Designing a minibinder against a MarR family regulator

The target is a DNA-binding MarR family transcriptional regulator from Pseudomonadota: MNTYNPAGTDGDLPQPLAAGEGPARSGRAAEDDIDLLRDSLAYEIKKAQVRSYEVLFGLFGADALSPGRMTALCIIGNQPGINQSALADALRVNRASVVKVIDALQSLGYVERQSIPDDRRSYALAVTPRGREELRRLTALSRRYEDMIAAQLTGRERKTLIRLLAKVAADK

The starting binder is a 65-residue miniprotein: MKGLSEEELDRLAKSFLSFYADLASSENPDEREDGYDFFASIASNPEYAELMKYIKENLEKFLKQ

Backbone model:
Amino acid sequence: MNTYNPAGTDGDLPQPLAAGEGPARSGRAAEDDIDLLRDSLAYEIKKAQVRSYEVLFGLFGADALSPGRMTALCIIGNQPGINQSALADALRVNRASVVKVIDALQSLGYVERQSIPDDRRSYALAVTPRGREELRRLTALSRRYEDMIAAQLTGRERKTLIRLLAKVAADK
Amino acid sequence: MKGLSEEELDRLAKSFLSFYADLASSENPDEREDGYDFFASIASNPEYAELMKYIKENLEKFLKQ
Repeated sequence: MNTYNPAGTDGDLPQPLAAGEGPARSGRAAEDDIDLLRDSLAYEIKKAQVRSYEVLFGLFGADALSPGRMTALCIIGNQPGINQSALADALRVNRASVVKVIDALQSLGYVERQSIPDDRRSYALAVTPRGREELRRLTALSRRYEDMIAAQLTGRERKTLIRLLAKVAADK
Repeated sequence: MKGLSEEELDRLAKSFLSFYADLASSENPDEREDGYDFFASIASNPEYAELMKYIKENLEKFLKQ
């Protein structure tokens, strides 16, 4: 389904790509506008991302962490003592947003804040024993999660898709 | 979802809404849109019909979140 509908064909337009043709577009065959999603890399990426969230939630259920919270927990676990500013940078979010993520993880009992004597703006972050147990559970389920996302792919296709998506995401 | 107890439904509902809320409040507008689509996908999935019914019946409680 095409949720975008403004002008722009080949540009850096923020608007959806539909429309922008001559008079045949008004009162015209809607099939041409529907066909704008066919072979769209961006649309396929969006669908896959939504699917990955569905799989994640379905697998973890009541214990599901949102992707941002899960990523943050992993980073803190891999870098004990990471400060709040460094975590915000790693997550590519502002300080207000990283505070909300840290609060959520602390509320779940997964993370603790430790004051830094010479920097009252920052906290050292550490995973609690309960958070460590959660990380082990996430690790144990991560292969199954990834296999469910890739269920329709051969091993070769999966490896290739990962490489190609990394190229698309790269700022080269 | 099959025959979940009210307590199980409540925990699942809280998790679902928290998961959604994190996406919907993202600084990234694409992630916010993905969150809306995720919600819609779950809400239209028959496997989650009992969950959606529970959320609807308890909507006032969850709106305080």

All structures here are modeled, and every effect on binding is a prediction, not a measurement.

What does F19M/E31A do to the starting design, our first reference? The binder's F19, in helix 1, nestles among target Y53, L56 and A64 through P67, while E31 in helix 2 only grazes Y53. Predicted affinity falls sharply, and the model cannot place the binder reliably. Flexible methionine may be a poor substitute for a rigid ring here.

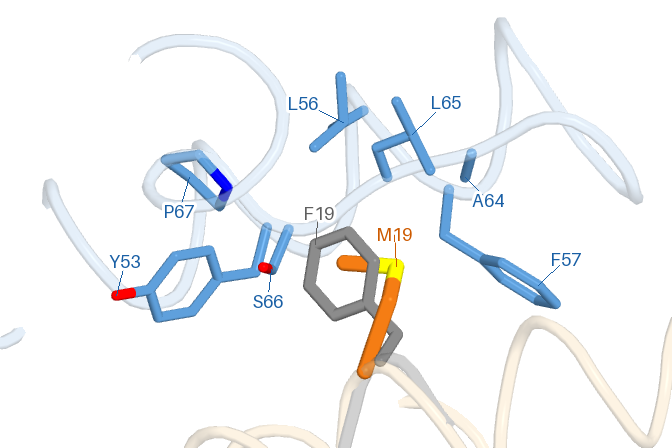
F19M beside target Y53, L56 and A64 through P67, with the old side chain gray, the new one orange and the target's residues blue. Each close-up shows one of several predicted models, with close polar atoms joined by dashes; the text goes by what most predictions agree on, which may be fewer bonds.

How does D34E/S41N fare? In the binder's helix 2, D34 touches target V50 and forms a salt bridge with K46, and S41 hydrogen-bonds to target E54. The pair is expected to help and becomes the reference. The longer E34 reaches Q49 and hydrogen-bonds to Y53, binder E33 takes up a salt bridge to K46, and N41 keeps the E54 bond. Extra reach is a plausible reason, though neither replacement is tested alone.

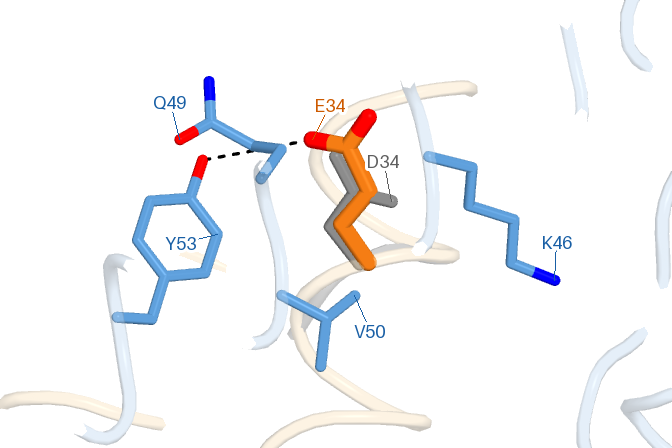
D34E near target K46, Q49, V50 and Y53.

What about E33F/F38V, both in helix 2? Binder E33 pairs with target K46, and F38 rests against target Y53, E54 and F57. This candidate scores far below the reference, with no trustworthy docking. Giving up a charge pair and a broad aromatic surface together probably costs too much.

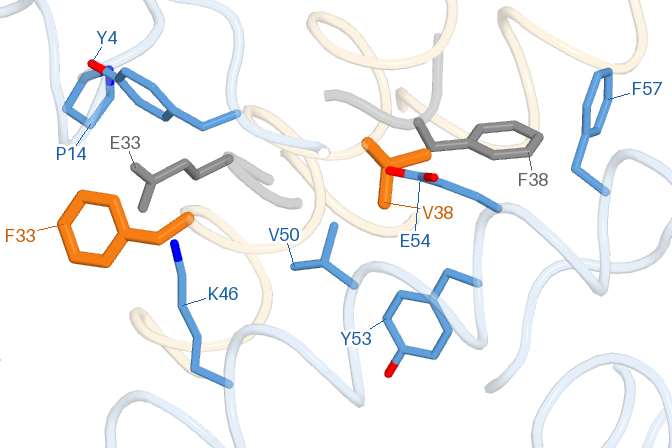
E33F/F38V with target K46, Y53, E54 and F57.

What happens with D30N/I42K? Binder D30, in helix 2, has no lasting target contact, and I42 in the same helix just brushes target E54 and F57. The pair is computed to be strongly unfavorable, and no clear binding mode emerges. Such sparse contacts explain little, although lysine might sit poorly beside F57 or disturb the binder's own fold.

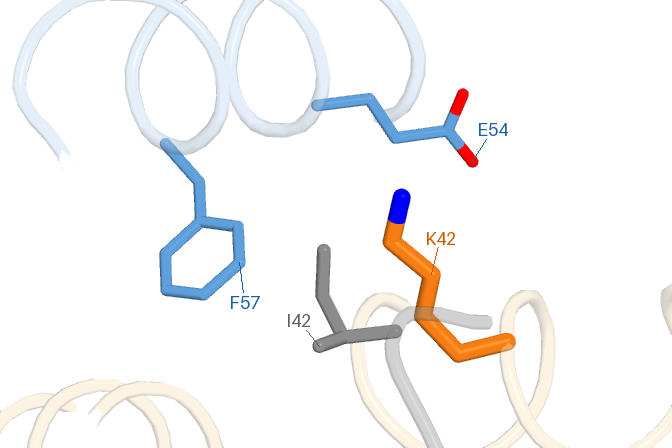
I42K beside target E54 and F57.

How does S15A/Y36E compare? Binder S15, in helix 1, hydrogen-bonds to the backbone of target G61 and A62, while Y36 in helix 2 makes no steady contact. Predicted affinity is about level, so the reference stays. A15 loses the hydrogen bonds but still touches A62, and E36 remains clear of the target. The serine hydroxyl appears dispensable.

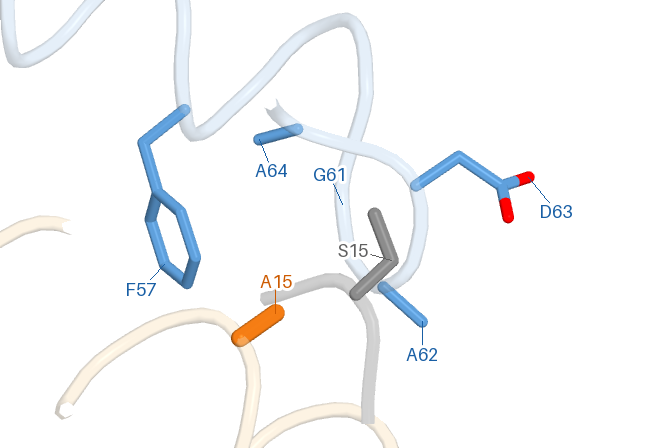
S15A at the target loop around G61 and A62.

Where does F16L/N41M land? The binder's F16, in helix 1, touches target F57, and N41 hydrogen-bonds to target E54. It lands far below the reference in predicted affinity. L16 still meets F57, and M41 lies against V50 and E54, whose hydrogen bond now comes from binder N45. Losing either the ring at 16 or the polar group at 41 could be responsible.

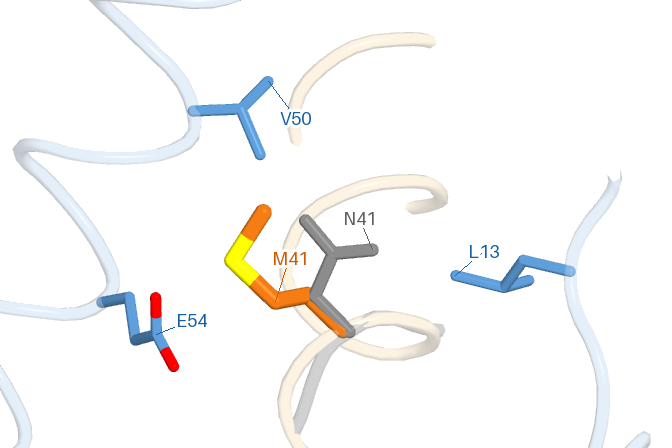
N41M near target V50 and E54, with the old binder laid onto the new pose.

What is the effect of E33M/Y36W? Binder E33 holds a salt bridge to target K46, whereas Y36 has no regular partner on the target. The pair is expected to hurt. Neither new side chain makes a lasting contact, so the simplest explanation is a lost charge pair with nothing gained in return.

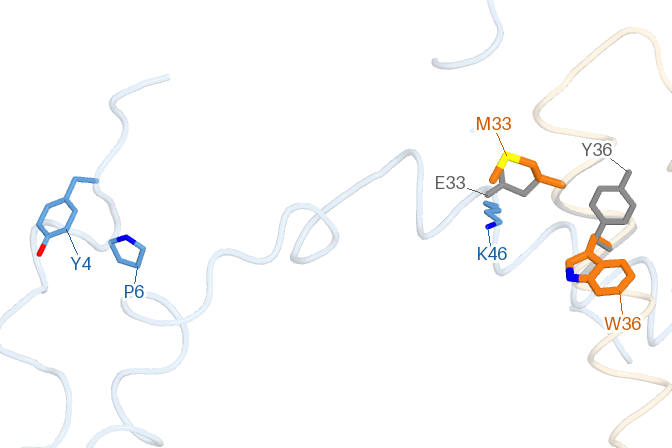
E33M/Y36W with target Y4, P6 and K46.

What does P29L/E34F bring? Binder P29, early in helix 2, stays off the target, while E34 touches target K46, Q49 and V50 and hydrogen-bonds to Y53. Predicted affinity falls steeply. L29 finds no partner, and F34 touches the same neighbors but cannot make the hydrogen bond. The salt bridge from binder E33 to K46 also disappears, suggesting that hydrophobic bulk does not make up for these polar links.

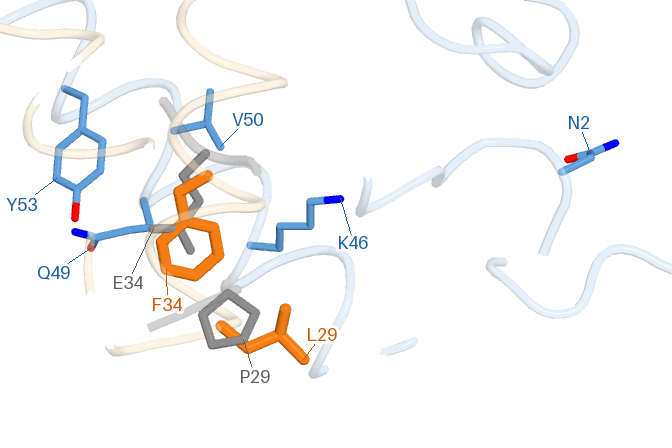
P29L/E34F with target K46, Q49, V50 and Y53.

How does the model treat F19H/E34Q? Binder F19 sits between target Y53, L56 and the A64 to P67 stretch, and E34 bonds to Y53 from helix 2. The candidate scores far below the reference and has no dependable placement. Histidine keeps a ring, but a smaller, more polar one that may suit this hydrophobic site poorly. Neutralizing E34 could also contribute.

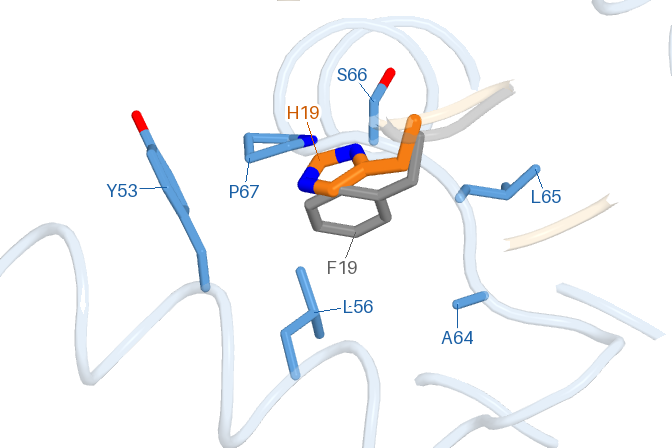
F19H among target Y53, L56 and A64 through P67, with the variant laid onto the earlier design's pose.

And D22E/D37Y? Binder D22, in helix 1, hydrogen-bonds to target S66 and forms a salt bridge with R69, while D37 in helix 2 touches target V50. The combination is computed to be unfavorable. E22 keeps both links and adds a bond to the R69 backbone, and Y37 reaches target L17. However, the binder shifts and its E34 loses the bond to Y53, so the new contacts may come at the expense of the earlier fit.

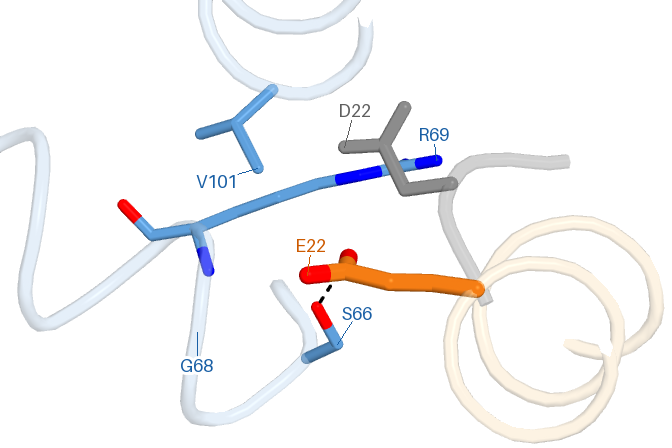
D22E beside target S66 and R69.

What comes of R11Q/S15L? Both helix 1 residues touch target A62, and S15 also bonds to the backbone of that loop. The pair is expected to hurt badly, and the modeled complex becomes unreliable. Since alanine is tolerated at 15, crowding by leucine seems likelier than a missing hydrogen bond, though the loss of arginine may matter too.

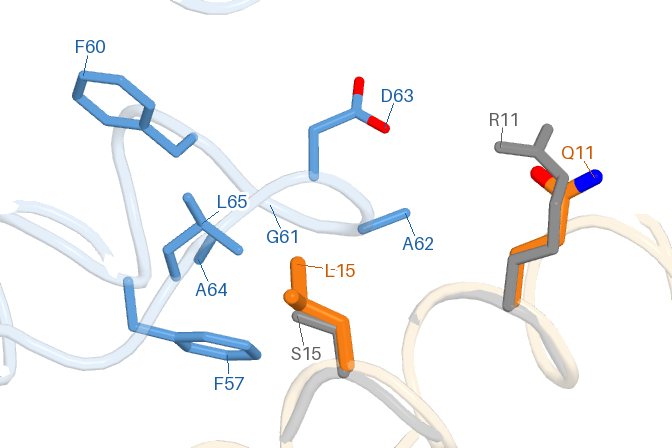
R11Q/S15L at target G61, A62 and D63, with the variant laid onto the earlier design's pose.

How does F19I/E31I perform? Binder F19 lies against target Y53, L56 and the loop leading to P67, while E31 skims Y53. Predicted affinity falls a long way, with no convincing docked arrangement. Isoleucine is hydrophobic, but its branched shape probably cannot cover the same surface as a flat ring.

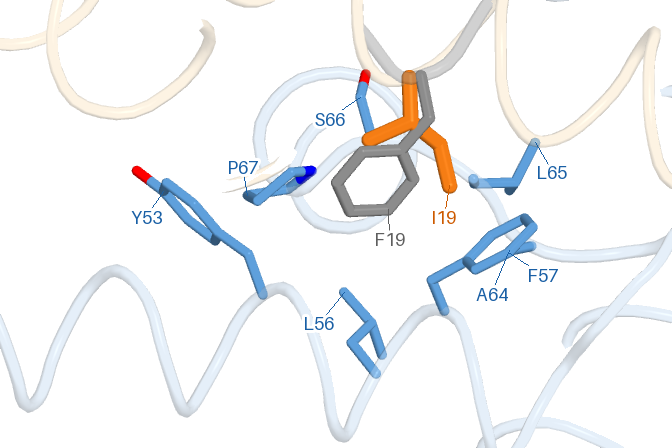
F19I among target Y53, L56 and A64 through P67, with the variant laid onto the earlier design's pose.

What about F19L/E33D? The binder's F19 spans the site from target Y53 to P67, and E33 pairs with target K46. This candidate scores far below the reference. D33 keeps the salt bridge, but L19 touches only S66, and binder E27 and E34 lose hydrogen bonds to target N94 and Y53. This suggests that the ring at 19 seats the wider interface.

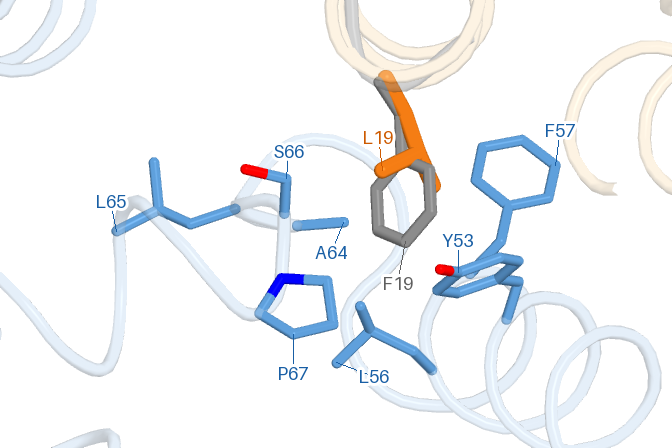
F19L with target Y53, L56 and A64 through P67.

Does L12W/Y36K change the picture? Binder L12, in helix 1, touches target F57 and G61, and Y36 has no steady target contact. Predicted affinity rises, and this candidate becomes the reference. W12 keeps those neighbors and extends to A62, binder F19 now reaches F57, and K36 stays off the target. The broad tryptophan ring probably covers this patch more fully, although an indirect effect of K36 cannot be excluded.

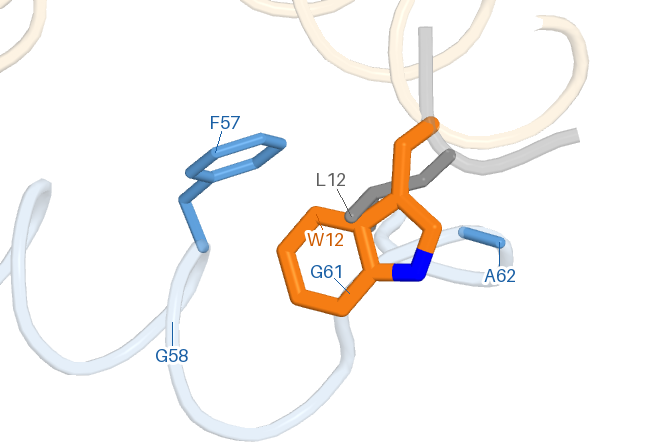
L12W against target F57, G61 and A62.

How does E34I/F38V measure up? In helix 2, binder E34 touches target Q49 and V50 and bonds to Y53, while F38 covers Y53, E54 and F57. The pair is computed to be unfavorable. I34 stays in contact but has no hydrogen bond, and V38 reaches only V50 and Y53. Binder I42 moves against F57, apparently without making up for the lost ring and polar link.

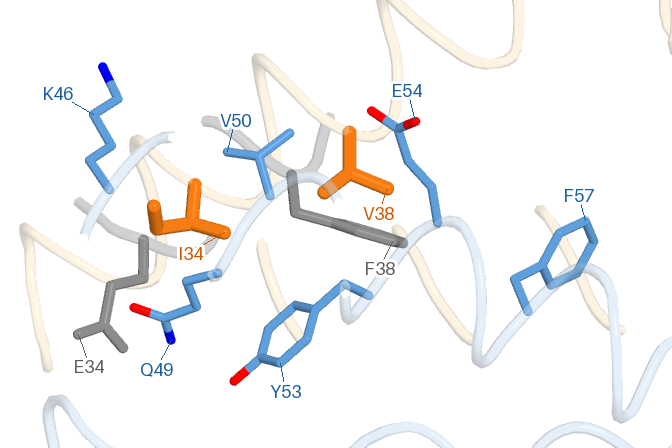
E34I/F38V with target Q49, V50, Y53, E54 and F57.

What does S18W/A40Y do? Binder S18, in helix 1, hydrogen-bonds to target R69, and A40 in helix 2 has no consistent contact. The replacements are expected to hurt. W18 lies against R69, A104 and L108 without the hydrogen bond, and Y40 only grazes target A7. The added surface may be worth less than the small polar contact it displaces.

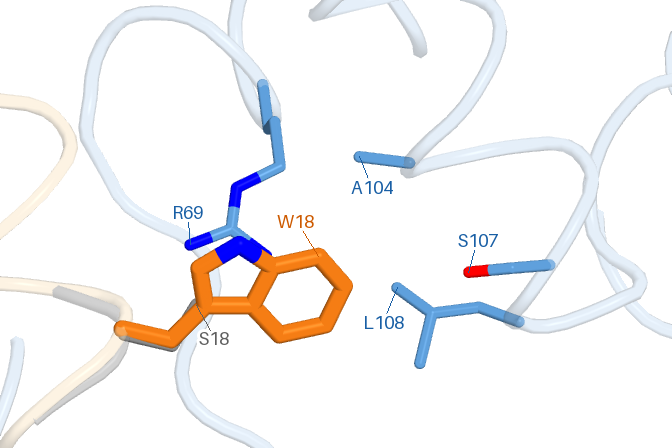
S18W near target R69, A104 and L108.

Where does S15W/I42K fall relative to the reference? Binder S15 bonds to the backbone of target G61 and touches A62, while I42 lightly contacts target E54 and F57. It scores far below, and the binder's position is uncertain. Tryptophan probably crowds the loop, but I42K also appears in an earlier candidate with a large predicted loss, so either could be the cause.

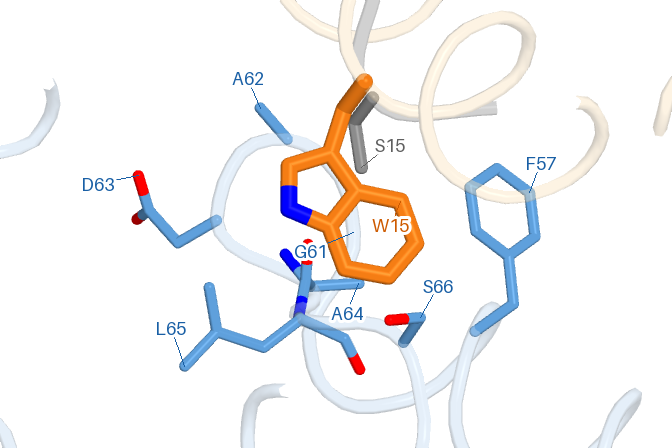
S15W at the target loop from G61 to S66, with the variant laid onto the earlier design's pose.

What follows from E27R/F38A? Binder E27, in the loop between helices 1 and 2, touches target V93 and hydrogen-bonds to N94 and S97, while F38 rests on Y53, E54 and F57. Predicted affinity falls sharply. R27 still touches V93 and N94 but makes none of the hydrogen bonds, and A38 loses E54 and F57. The binder shifts and its F19 leaves target A64 and L65, as might be expected if both anchors loosen.

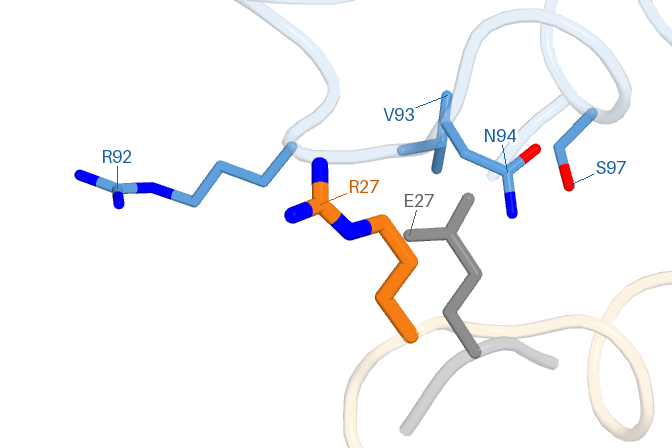
E27R beside target V93, N94 and S97.

How does W12E/N41S fare? Binder W12 covers target F57, G61 and A62, and N41 bonds to target E54. The pair is computed to be highly unfavorable, leaving no credible binding mode. Serine at 41 bonds to E54 in the starting design, so the likelier cause is a charged glutamate on the nonpolar patch at 12.

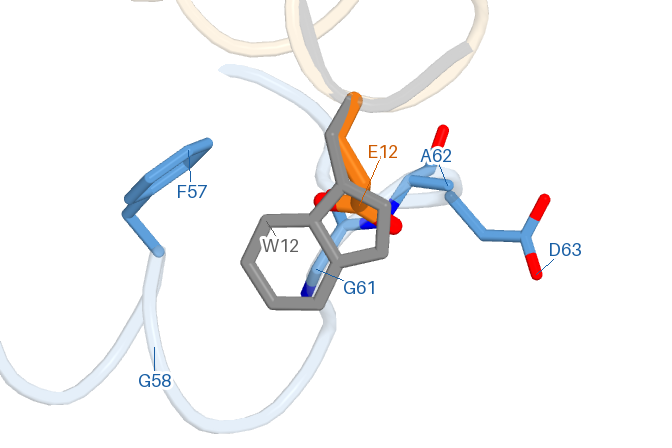
W12E near target F57, G61 and A62, with the variant laid onto the earlier design's pose.

The best design overall carries L12W/D34E/Y36K/S41N. Its modeled interface is confident, and its predicted affinity is far above that of the start.

Its sequence is: MKGLSEEELDRWAKSFLSFYADLASSENPDEREEGKDFFANIASNPEYAELMKYIKENLEKFLKQ

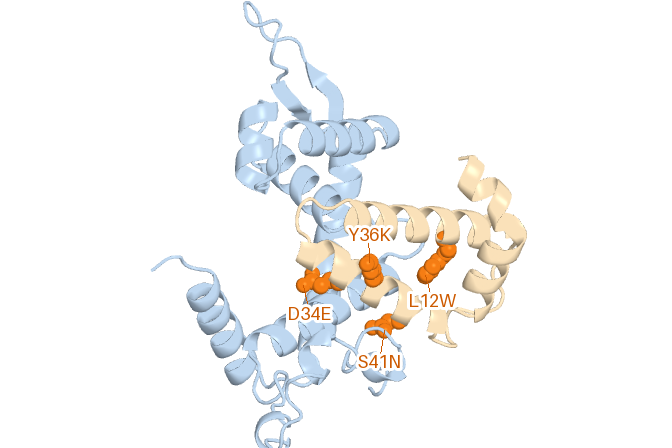
The final complex, with the target pale blue, the binder pale orange and the side chains that differ from the start as orange spheres.

What does this target want from a binder? The predictions favor an aromatic center against target Y53, L56, F57 and the loop from G61 to P67. That means phenylalanine at binder positions 19 and 38, probably also at 16, and tryptophan at 12. Position 15 does best small, as serine or alanine.

Around that center, the predictions favor polar partners: binder S18 and D22 for target R69 and S66, E27 for N94 and S97, E34 for Y53, and N41 for E54. An acidic residue near target K46 also seems useful, a role that D37 fills in the final design. Because the replacements come in pairs, these individual preferences remain inferences. The models argue against replacing F19 or shrinking F38, adding bulk at 15, putting glutamate at 12 or lysine at 42, and trading the polar contacts for hydrophobic surface.